A tryptophan, with two histidines nearby, marks one edge of a site on bacterial serine acetyltransferase, an enzyme of cysteine biosynthesis. The rest of the site is mostly helical, with small and nonpolar residues lying among charged ones. The binder is a helical miniprotein of 63 residues.

The target sequence is: MAEAAMAGSDSLWQKVRDEAQRSANADPVFGKAVAGAILAHDDFAAALADLIGRRLASNATERVRFMAFCRAAFGGEPDLIEAAGRDLLAIARRDPAVADLLPPLLHYKGYIALQAWRVSNWLWRHDHRDAALLFQNEASNLLQVSIHPTASIGSAVYLDHATGIVIGADVVVGDDVTILQNVSIGRSSELPARSPRIGCGVYIGAGASILGDISIGDLAKIGAGTVVTSDVPAGCTAVGNPARLTNCPESALAA

The starting binder is: MFEKEFEEAMKEIDKEDAADLYALFLFLKEIEKTNPDKKEFAKKEIKWLTEALKEVIKKRKKS

This is the structural model for those sequences.
């Protein structure tokens, strides 16, 4: 409740600006240059659009194009900015190495890739599908994170380390999910195929694969390198290849 | 209001980039015309886009 209100509000932006100002004061050369990426903007949406544009563009015209689409999305659907704020706060809450909001905002490619996906999803829904695929493609090329525009992803999601994450078309990911590097989530080769559905609060360890028409229950944990091709009940841990269940709560065993 | 300036700027942009930007411009114009709650937002974004493109073109001609 309080975190959600902060995420979509001027108070999150003010906290980021205060951090940027402190950085500029502490280091007149590098801190000031870095802080300029934040302090040049009037609000979080404008700063984020610029940060996405900087990471995805190869030249000035491309940067304007990416920024224009981000600005249209963020202004057209303010919930995207609220989600971006929740994602940023989730990093600070979950990653003990993170003390402040500014470093993940500026430098965590998983964070930027997720926000690029949120814009791509908006573009897809508003019949700018070529632009949506361009966002996906450039995030894949430059950030090594590929998320299909038709994926459905909640808020407070943390793409940690992020390199090599692939989230396919129509995959559903709930709120409060953590996904580590080299995770693949998508359809199997079976036809017709629904995509995986990931519950809320799920943790997906590095290098795991989640494949096919399956559900991962709320609060489940997927061990590193695990290959999941069957449902995982809520609260269970899945490990290995083939995956086996462990640490299941008694309610999951009765089902 | 910025339609003429936008169209002049678009003449200096590669055709492939221009198509996506034109589609966005038309989308914003439709919002400006049909959505009272987002009218001023759409105007602001059209202005921003036009000015940003003019700046890119200006810098390119200086180099």
């Amino acid at each position: 409740m309080a975190e959600a209100a902060m995420a979509g509000s001027d108070s999150l932006w003010q906290k980021v600006r205060d951090e940027a100002q402190r950085s500029a004061n502490a280091d007149p050369v590098f801190g000031k240059a870095v802080a300029g990426a934040i302090l040049a903007h009037d609000d979080f949406a404008a700063a984020l659009a610029d940060l996405i544009g900087r990471r995805l563009a190869s030249n000035a015209t491309e940067r304007v194009r990416f920024m224009a689409f981000c600005r249209a999305a963020f202004g057209g659907e303010p919930d995207l900015i609220e989600a971006a704020g929740r994602d940023l706060l989730a990093i600070a809450r979950r990653d003990p190495a993170v003390a402040d909001l500014l470093p993940p905002l500026l430098h965590y490619k998983g964070y930027i890739a997720l926000q690029a996906w949120r814009v791509s999803n908006w573009l897809w829904r508003h019949d700018h599908r070529d632009a949506a695929l361009l966002f996906q493609n450039e995030a894949s090329n430059l950030l090594q994170v590929s998320i299909h525009p038709t994926a459905s992803i909640g808020s407070a999601v943390y793409l940690d380390h992020a390199t090599g994450i692939v989230i396919g078309a129509d995959v559903v990911v709930g709120d409060d999910v953590t996904i580590l590097q080299n995770v693949s989530i998508g359809r199997s080769s079976e036809l017709p195929a629904r995509s995986p559905r990931i519950g809320c609060g799920v943790y997906i360890g590095a290098g795991a694969s989640i494949l096919g028409d399956i559900s991962i229950g709320d609060l489940a944990k997927i061990g590193a390198g695990t290959v999941v091709t069957s449902d995982v009940p809520a609260g269970c841990t899945a490990v290995g290849n083939p995956a086996r269940l462990t640490n299941c709560p008694e309610s999951a065993l009765a089902a | 209001m910025f339609e003429k300036e936008f169209e002049e700027a678009m003449k200096e942009i590669d055709k492939e980039d221009a198509a996506d930007l034109y589609a966005l411009f038309l989308f914003l114009k439709e919002i400006e015309k049909t959505n009272p709650d987002k009218k001023e937002f759409a105007k602001k974004e059209i202005k921003w886009l036009t000015e940003a493109l003019k700046e890119v073109i200006k810098k390119r001609k200086k180099s």

Every structure here is a prediction, and every verdict on binding is computed from those structures, not measured.

In the starting model, the binder's second helix lies against target residues T61, R65, A68 and F69 and reaches as far as W122, H126 and H128. Its third helix runs along target A60, V64, M67, R71, A72 and G75, with binder W48 spread across the middle of that stretch and binder E45 forming a salt bridge to R71. Each round makes a mutation in the best design so far, called the reference, and compares the result with it.

Round 1 makes F27T in the second helix, where the binder's phenylalanine rests against target W122, H126 and H128. The mutation is predicted to stabilize the complex, and it is carried forward. Threonine gives up the aromatic packing and forms a hydrogen bond with H128. Elsewhere, binder K38 settles against target G76, while binder W48 loses touch with V64. A small polar group may suit this histidine-bearing edge, although the shifts elsewhere make the cause uncertain.

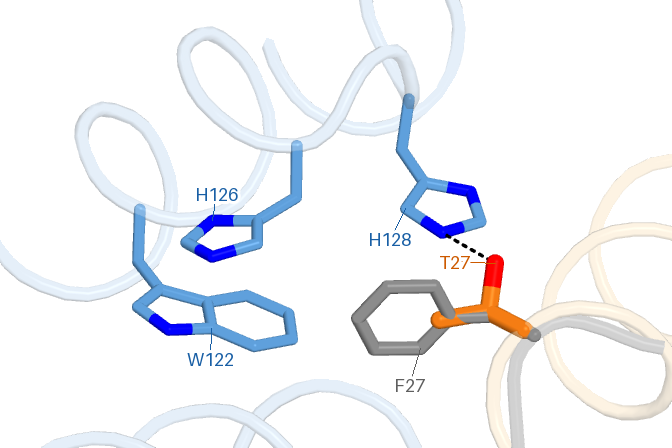
F27T beside target W122, H126 and H128, with the old side chain in gray, the new one in orange and target residues in blue. Only one of the repeated predictions is pictured each time, with dashes for its possible hydrogen bonds; a bond that most other predictions lack is treated as absent in the text.

Round 2 tests F6L in the first helix, at a position with no consistent contact to the target. The variant scores above the reference and replaces it. Leucine makes no lasting contact either, but binder D20 now packs against target R65, and binder W48 regains V64. The effect is presumably indirect, perhaps a change in how the binder's helices fit together.

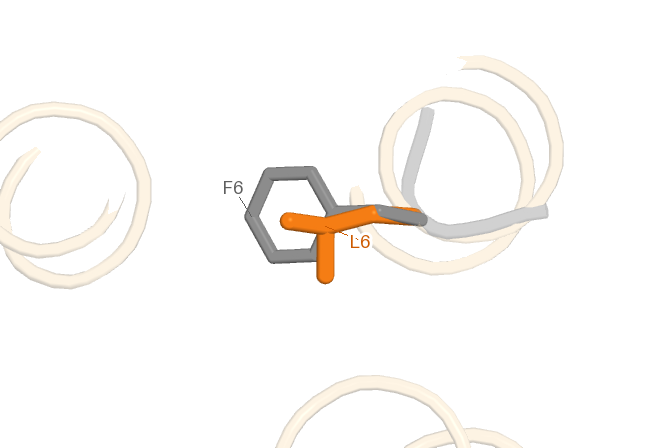
F6L, with no target residue near enough to be shown.

In round 3, L24F alters a second-helix leucine that lies on target A68 and F69. This design ranks far worse, so leucine stays. The phenylalanine touches both residues and also A72, but binder D20 leaves F69, and the hydrogen bonds from binder T27 to H128 and from binder K38 to the G75 backbone disappear. T27 merely leans on H128. A rigid ring probably needs more room than this spot offers and displaces its neighbors.

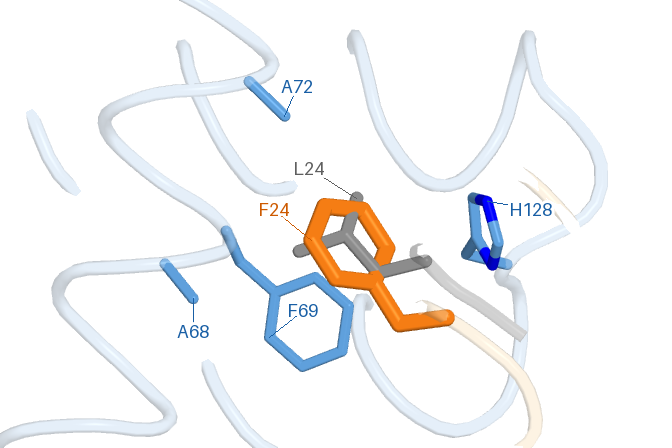
L24F with target A68, F69, A72 and H128.

Round 4 introduces D17I near the start of the second helix. The binder's aspartate touches target T61 and forms a salt bridge with R65. The mutation is expected to enhance affinity, and it joins F27T and F6L in the reference. Isoleucine cannot form the salt bridge, but it packs against T61, E62 and R65. Glutamate and arginine have nonpolar stems beneath their charged tips, and covering these may be worth more than an exposed ion pair. Removing a negative charge near target E62 could also contribute.

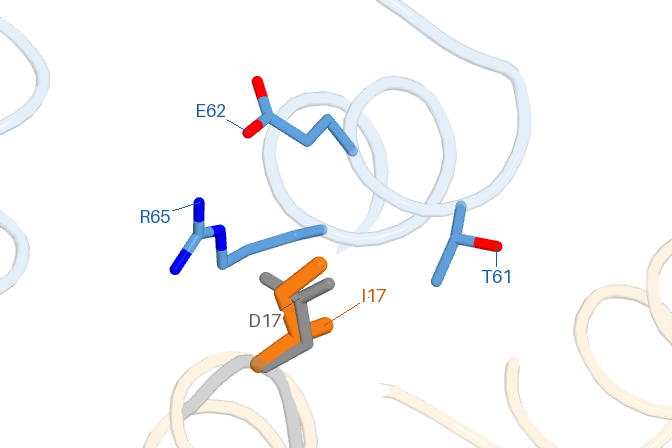
D17I among target T61, E62 and R65.

Round 5 turns to the third helix with F41W, where the binder's phenylalanine covers target A72, G75 and G76. The predicted affinity is essentially unchanged, and the reference keeps phenylalanine. Tryptophan covers the same residues. Alanine and glycine leave an open surface close to the backbone, which seems to accept either flat ring without rewarding the larger one.

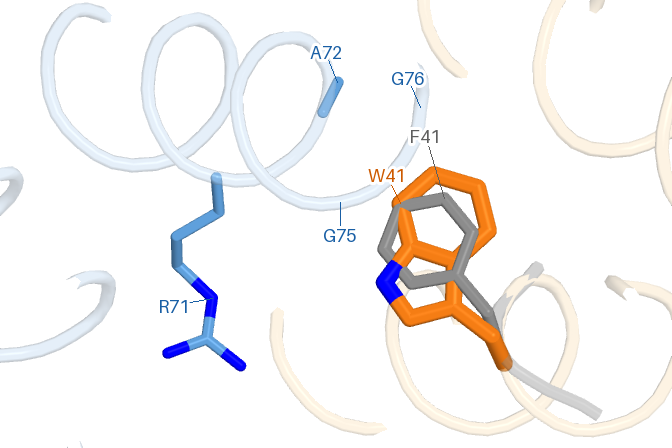
F41W over target R71, A72, G75 and G76.

Round 6 makes E16D, shortening a second-helix glutamate that only grazes target R65. The variant ranks level with the reference and is not adopted. Aspartate has the same charge and the same marginal contact, so the interface probably senses little difference.

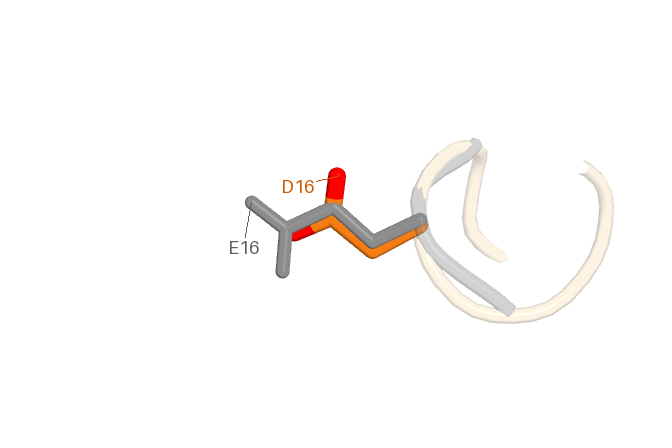
E16D, with no target residue close enough to appear.

Round 7 tries I17W, replacing the binder isoleucine that packs on target T61, E62 and R65. The mutation is predicted to destabilize the complex severely, and isoleucine is retained. Tryptophan reaches the same residues, but binder D20 no longer packs against R65. The bulky ring may crowd the arginine. Taken with round 4, this suggests that position 17 suits a nonpolar side chain of moderate size.

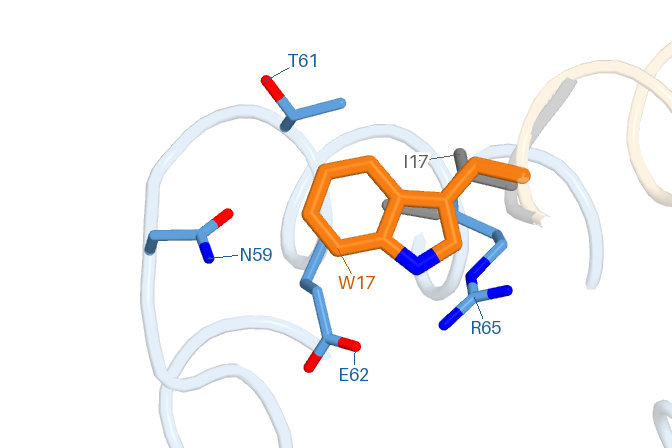
I17W with target N59, T61, E62 and R65.

In round 8, V56G removes the side chain of a third-helix valine that sits against target A60 and T61. The design scores below the reference and is set aside. Glycine hardly reaches either residue, and farther along the helix, binder F41 loses contact with target G76. The loss of nonpolar packing is a likely cause, and glycine's flexibility may also loosen the helix.

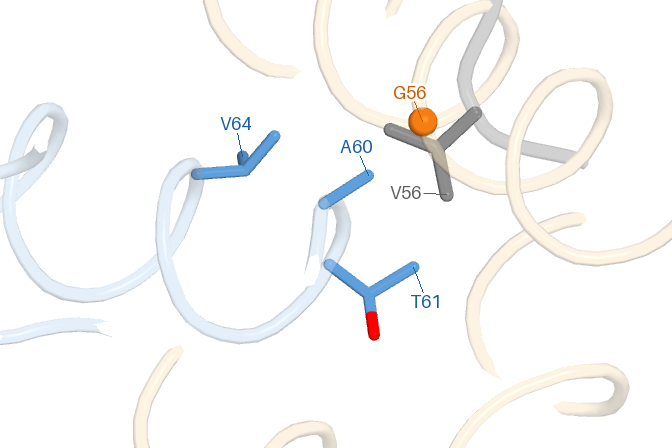
V56G next to target A60, T61 and V64.

Round 9 places N35H in the loop between the binder's second and third helices, where asparagine has no regular partner on the target. The mutation is expected neither to help nor to hurt, and the reference stands. Histidine also finds no partner. Nearby, binder K38 moves its hydrogen bond from the backbone of target G75 to that of G76 and stops packing on G76. The loop appears to have some freedom in how it meets these glycines.

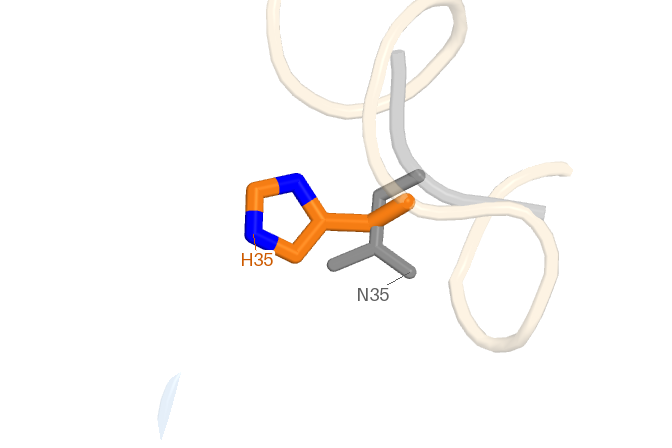
N35H, with no target residue within drawing range.

Round 10 makes T27F, restoring the original residue in place of the binder threonine that hydrogen-bonds to target H128. The two designs rank about equally, so threonine remains. Phenylalanine once more packs against W122, H126 and H128. This tempers the lesson of round 1: with F6L and D17I present, aromatic packing seems as useful here as the hydrogen bond. The value of a mutation can depend on the sequence around it.

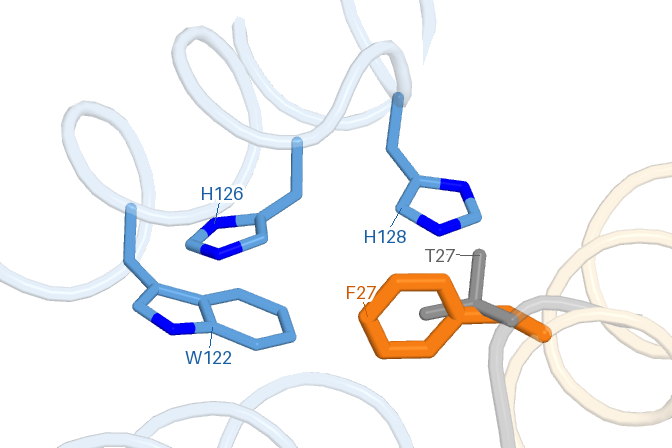
T27F facing target W122, H126 and H128.

Round 11 tests I13H in the loop before the second helix, where the binder's isoleucine touches target T61. The mutation is expected to reduce affinity sharply and is discarded. Histidine holds no steady contact with the target. The third helix is affected too, as binder L53 leaves V64 and binder V56 leaves A60. The isoleucine may help to seat this whole end of the binder, a role that a polar ring fills poorly.

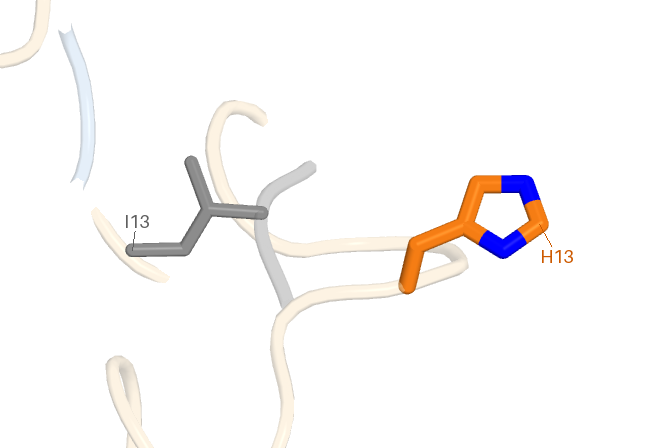
I13H, with the old binder overlaid on the new pose and no target residue close enough to draw.

Round 12 makes L49I in the third helix, where the binder's leucine brushes target V64 and A68. The variant scores much the same as the reference, which keeps its leucine. Isoleucine packs more definitely on A68, but the two side chains match in size and are both nonpolar, and they appear interchangeable here.

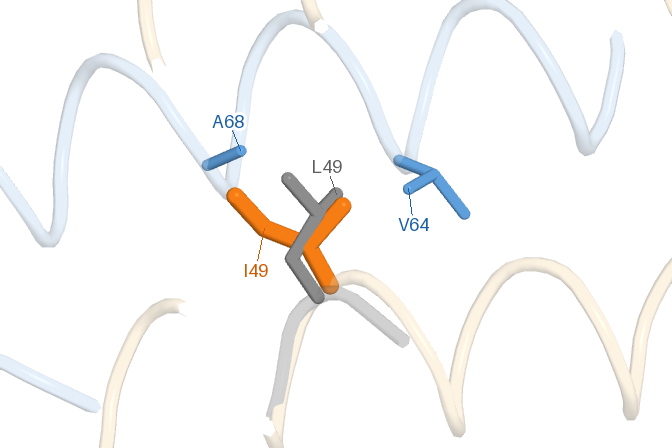
L49I near target V64 and A68.

In round 13, L28V changes a second-helix leucine that has only a glancing contact with target A72. The design ranks much worse and is dropped. Valine likewise just skims A72, yet contacts shift along the binder. At one end, binder T27 gains packing on target W122 and H126, and binder I31 on W122. At the other, binder I13 loses T61, I17 loses E62 and D20 stops packing on R65. The helix seems to tilt, possibly because leucine supports the binder's own core in a way that the shorter, less helix-friendly valine cannot.

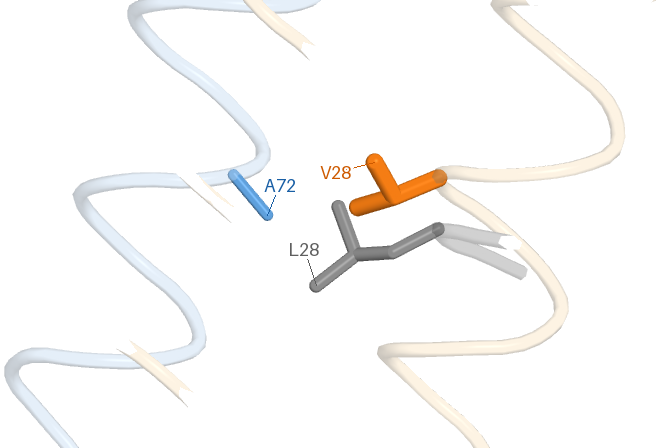
L28V with target A72.

Round 14 returns to the binder isoleucine that touches target T61, this time with I13D. The mutation is expected to hurt, and the reference is unchanged. Like histidine, aspartate fails to stay in contact with the target, and binder L53 and V56 again part from V64 and A60. Binder M10 now packs on T61, which may explain why the predicted penalty is smaller than with histidine. Both results point to a need for nonpolar character at position 13.

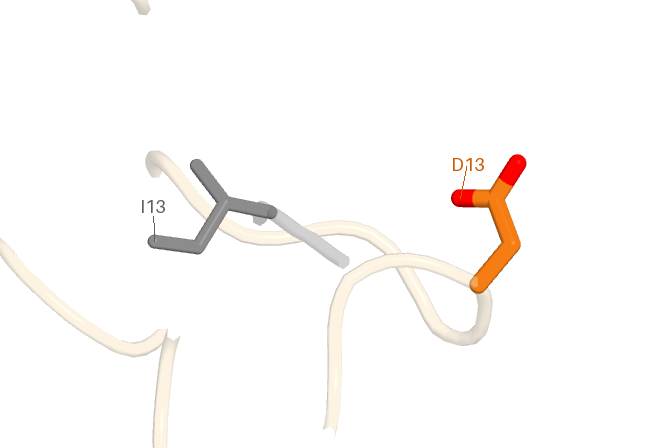
I13D, shown with the old binder superimposed on the new pose and no target residue near enough to include.

Round 15 tries L24Y, at a binder leucine that in the current reference touches target A68, F69 and A72. The variant falls far below the reference in the ranking and is not kept. Tyrosine contacts A68 and A72 but misses F69. Binder L21 gains V64, while T27 loses its hydrogen bond to H128, K38 comes off G76 and F41 comes off A72. Phenylalanine also fared badly here, so the shared ring is a likelier cause than tyrosine's hydroxyl group.

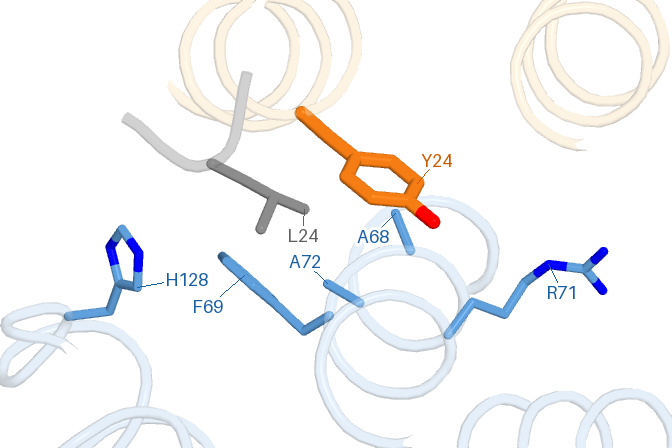
L24Y amid target A68, F69, R71, A72 and H128.

Round 16 makes L28K, again replacing the binder leucine that lightly touches target A72. The mutation is predicted to destabilize the complex greatly, and leucine is retained. The variant cannot be placed on the target with confidence, so there are no contacts to interpret. If the leucine does support the binder's core, as round 13 suggests, a charged side chain would be a poor substitute.

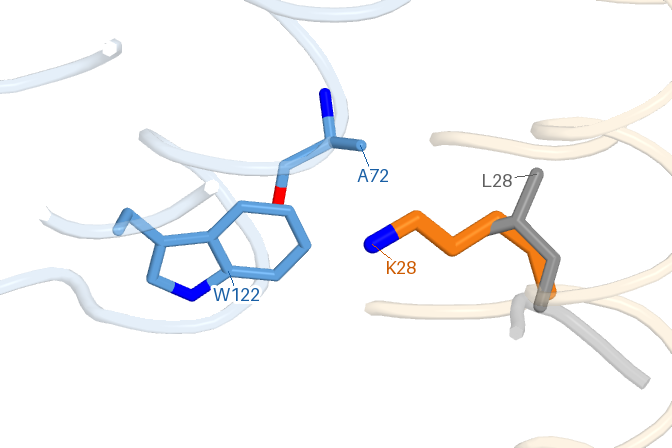
L28K, with the variant overlaid on the earlier design's pose beside target A72 and W122.

The best design overall is the reference established in round 4, F6L+D17I+F27T. It ranks far better than the starting binder, and its interface is predicted with confidence.

Its sequence is: MFEKELEEAMKEIDKEIAADLYALFLTLKEIEKTNPDKKEFAKKEIKWLTEALKEVIKKRKKS

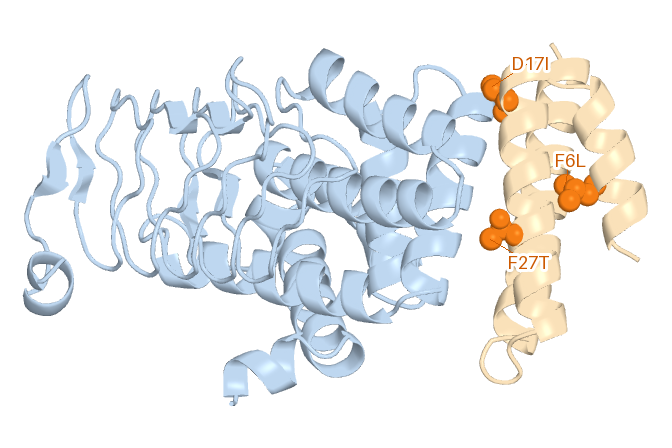
The whole final complex, with the target in pale blue, the binder in pale orange and the side chains that differ from the start as orange spheres.

Against this target, the predictions favor nonpolar side chains sized to fit the helical surface from A60 to A72. On the binder, that means isoleucine at 13 against target T61, isoleucine at 17 against T61, E62 and R65, leucine at 24 over A68, F69 and A72, and valine at 56 against A60 and T61. Either phenylalanine or tryptophan serves at 41, over target A72, G75 and G76. Leucine is also preferred at binder positions 6 and 28, although they have little or no contact with the target.

Other binder residues contribute to the modelled interface but were never varied. W48 spans target V64, M67, A68 and R71, while A52 and L53 meet V64, and L21 meets R65. D20 and E45 form salt bridges with R65 and R71, and K38 hydrogen-bonds to the G75 backbone. Binder K44 lies near the like-charged R71, at an unknown cost.

The models allow some choice at binder position 27, where threonine or phenylalanine can face the target's tryptophan and histidines, and they tolerate the modest changes tried at 16, 35 and 49. They disfavor aromatic rings at 24, tryptophan or the original aspartate at 17, polar residues at 13, glycine at 56, and a shorter or charged side chain at 28.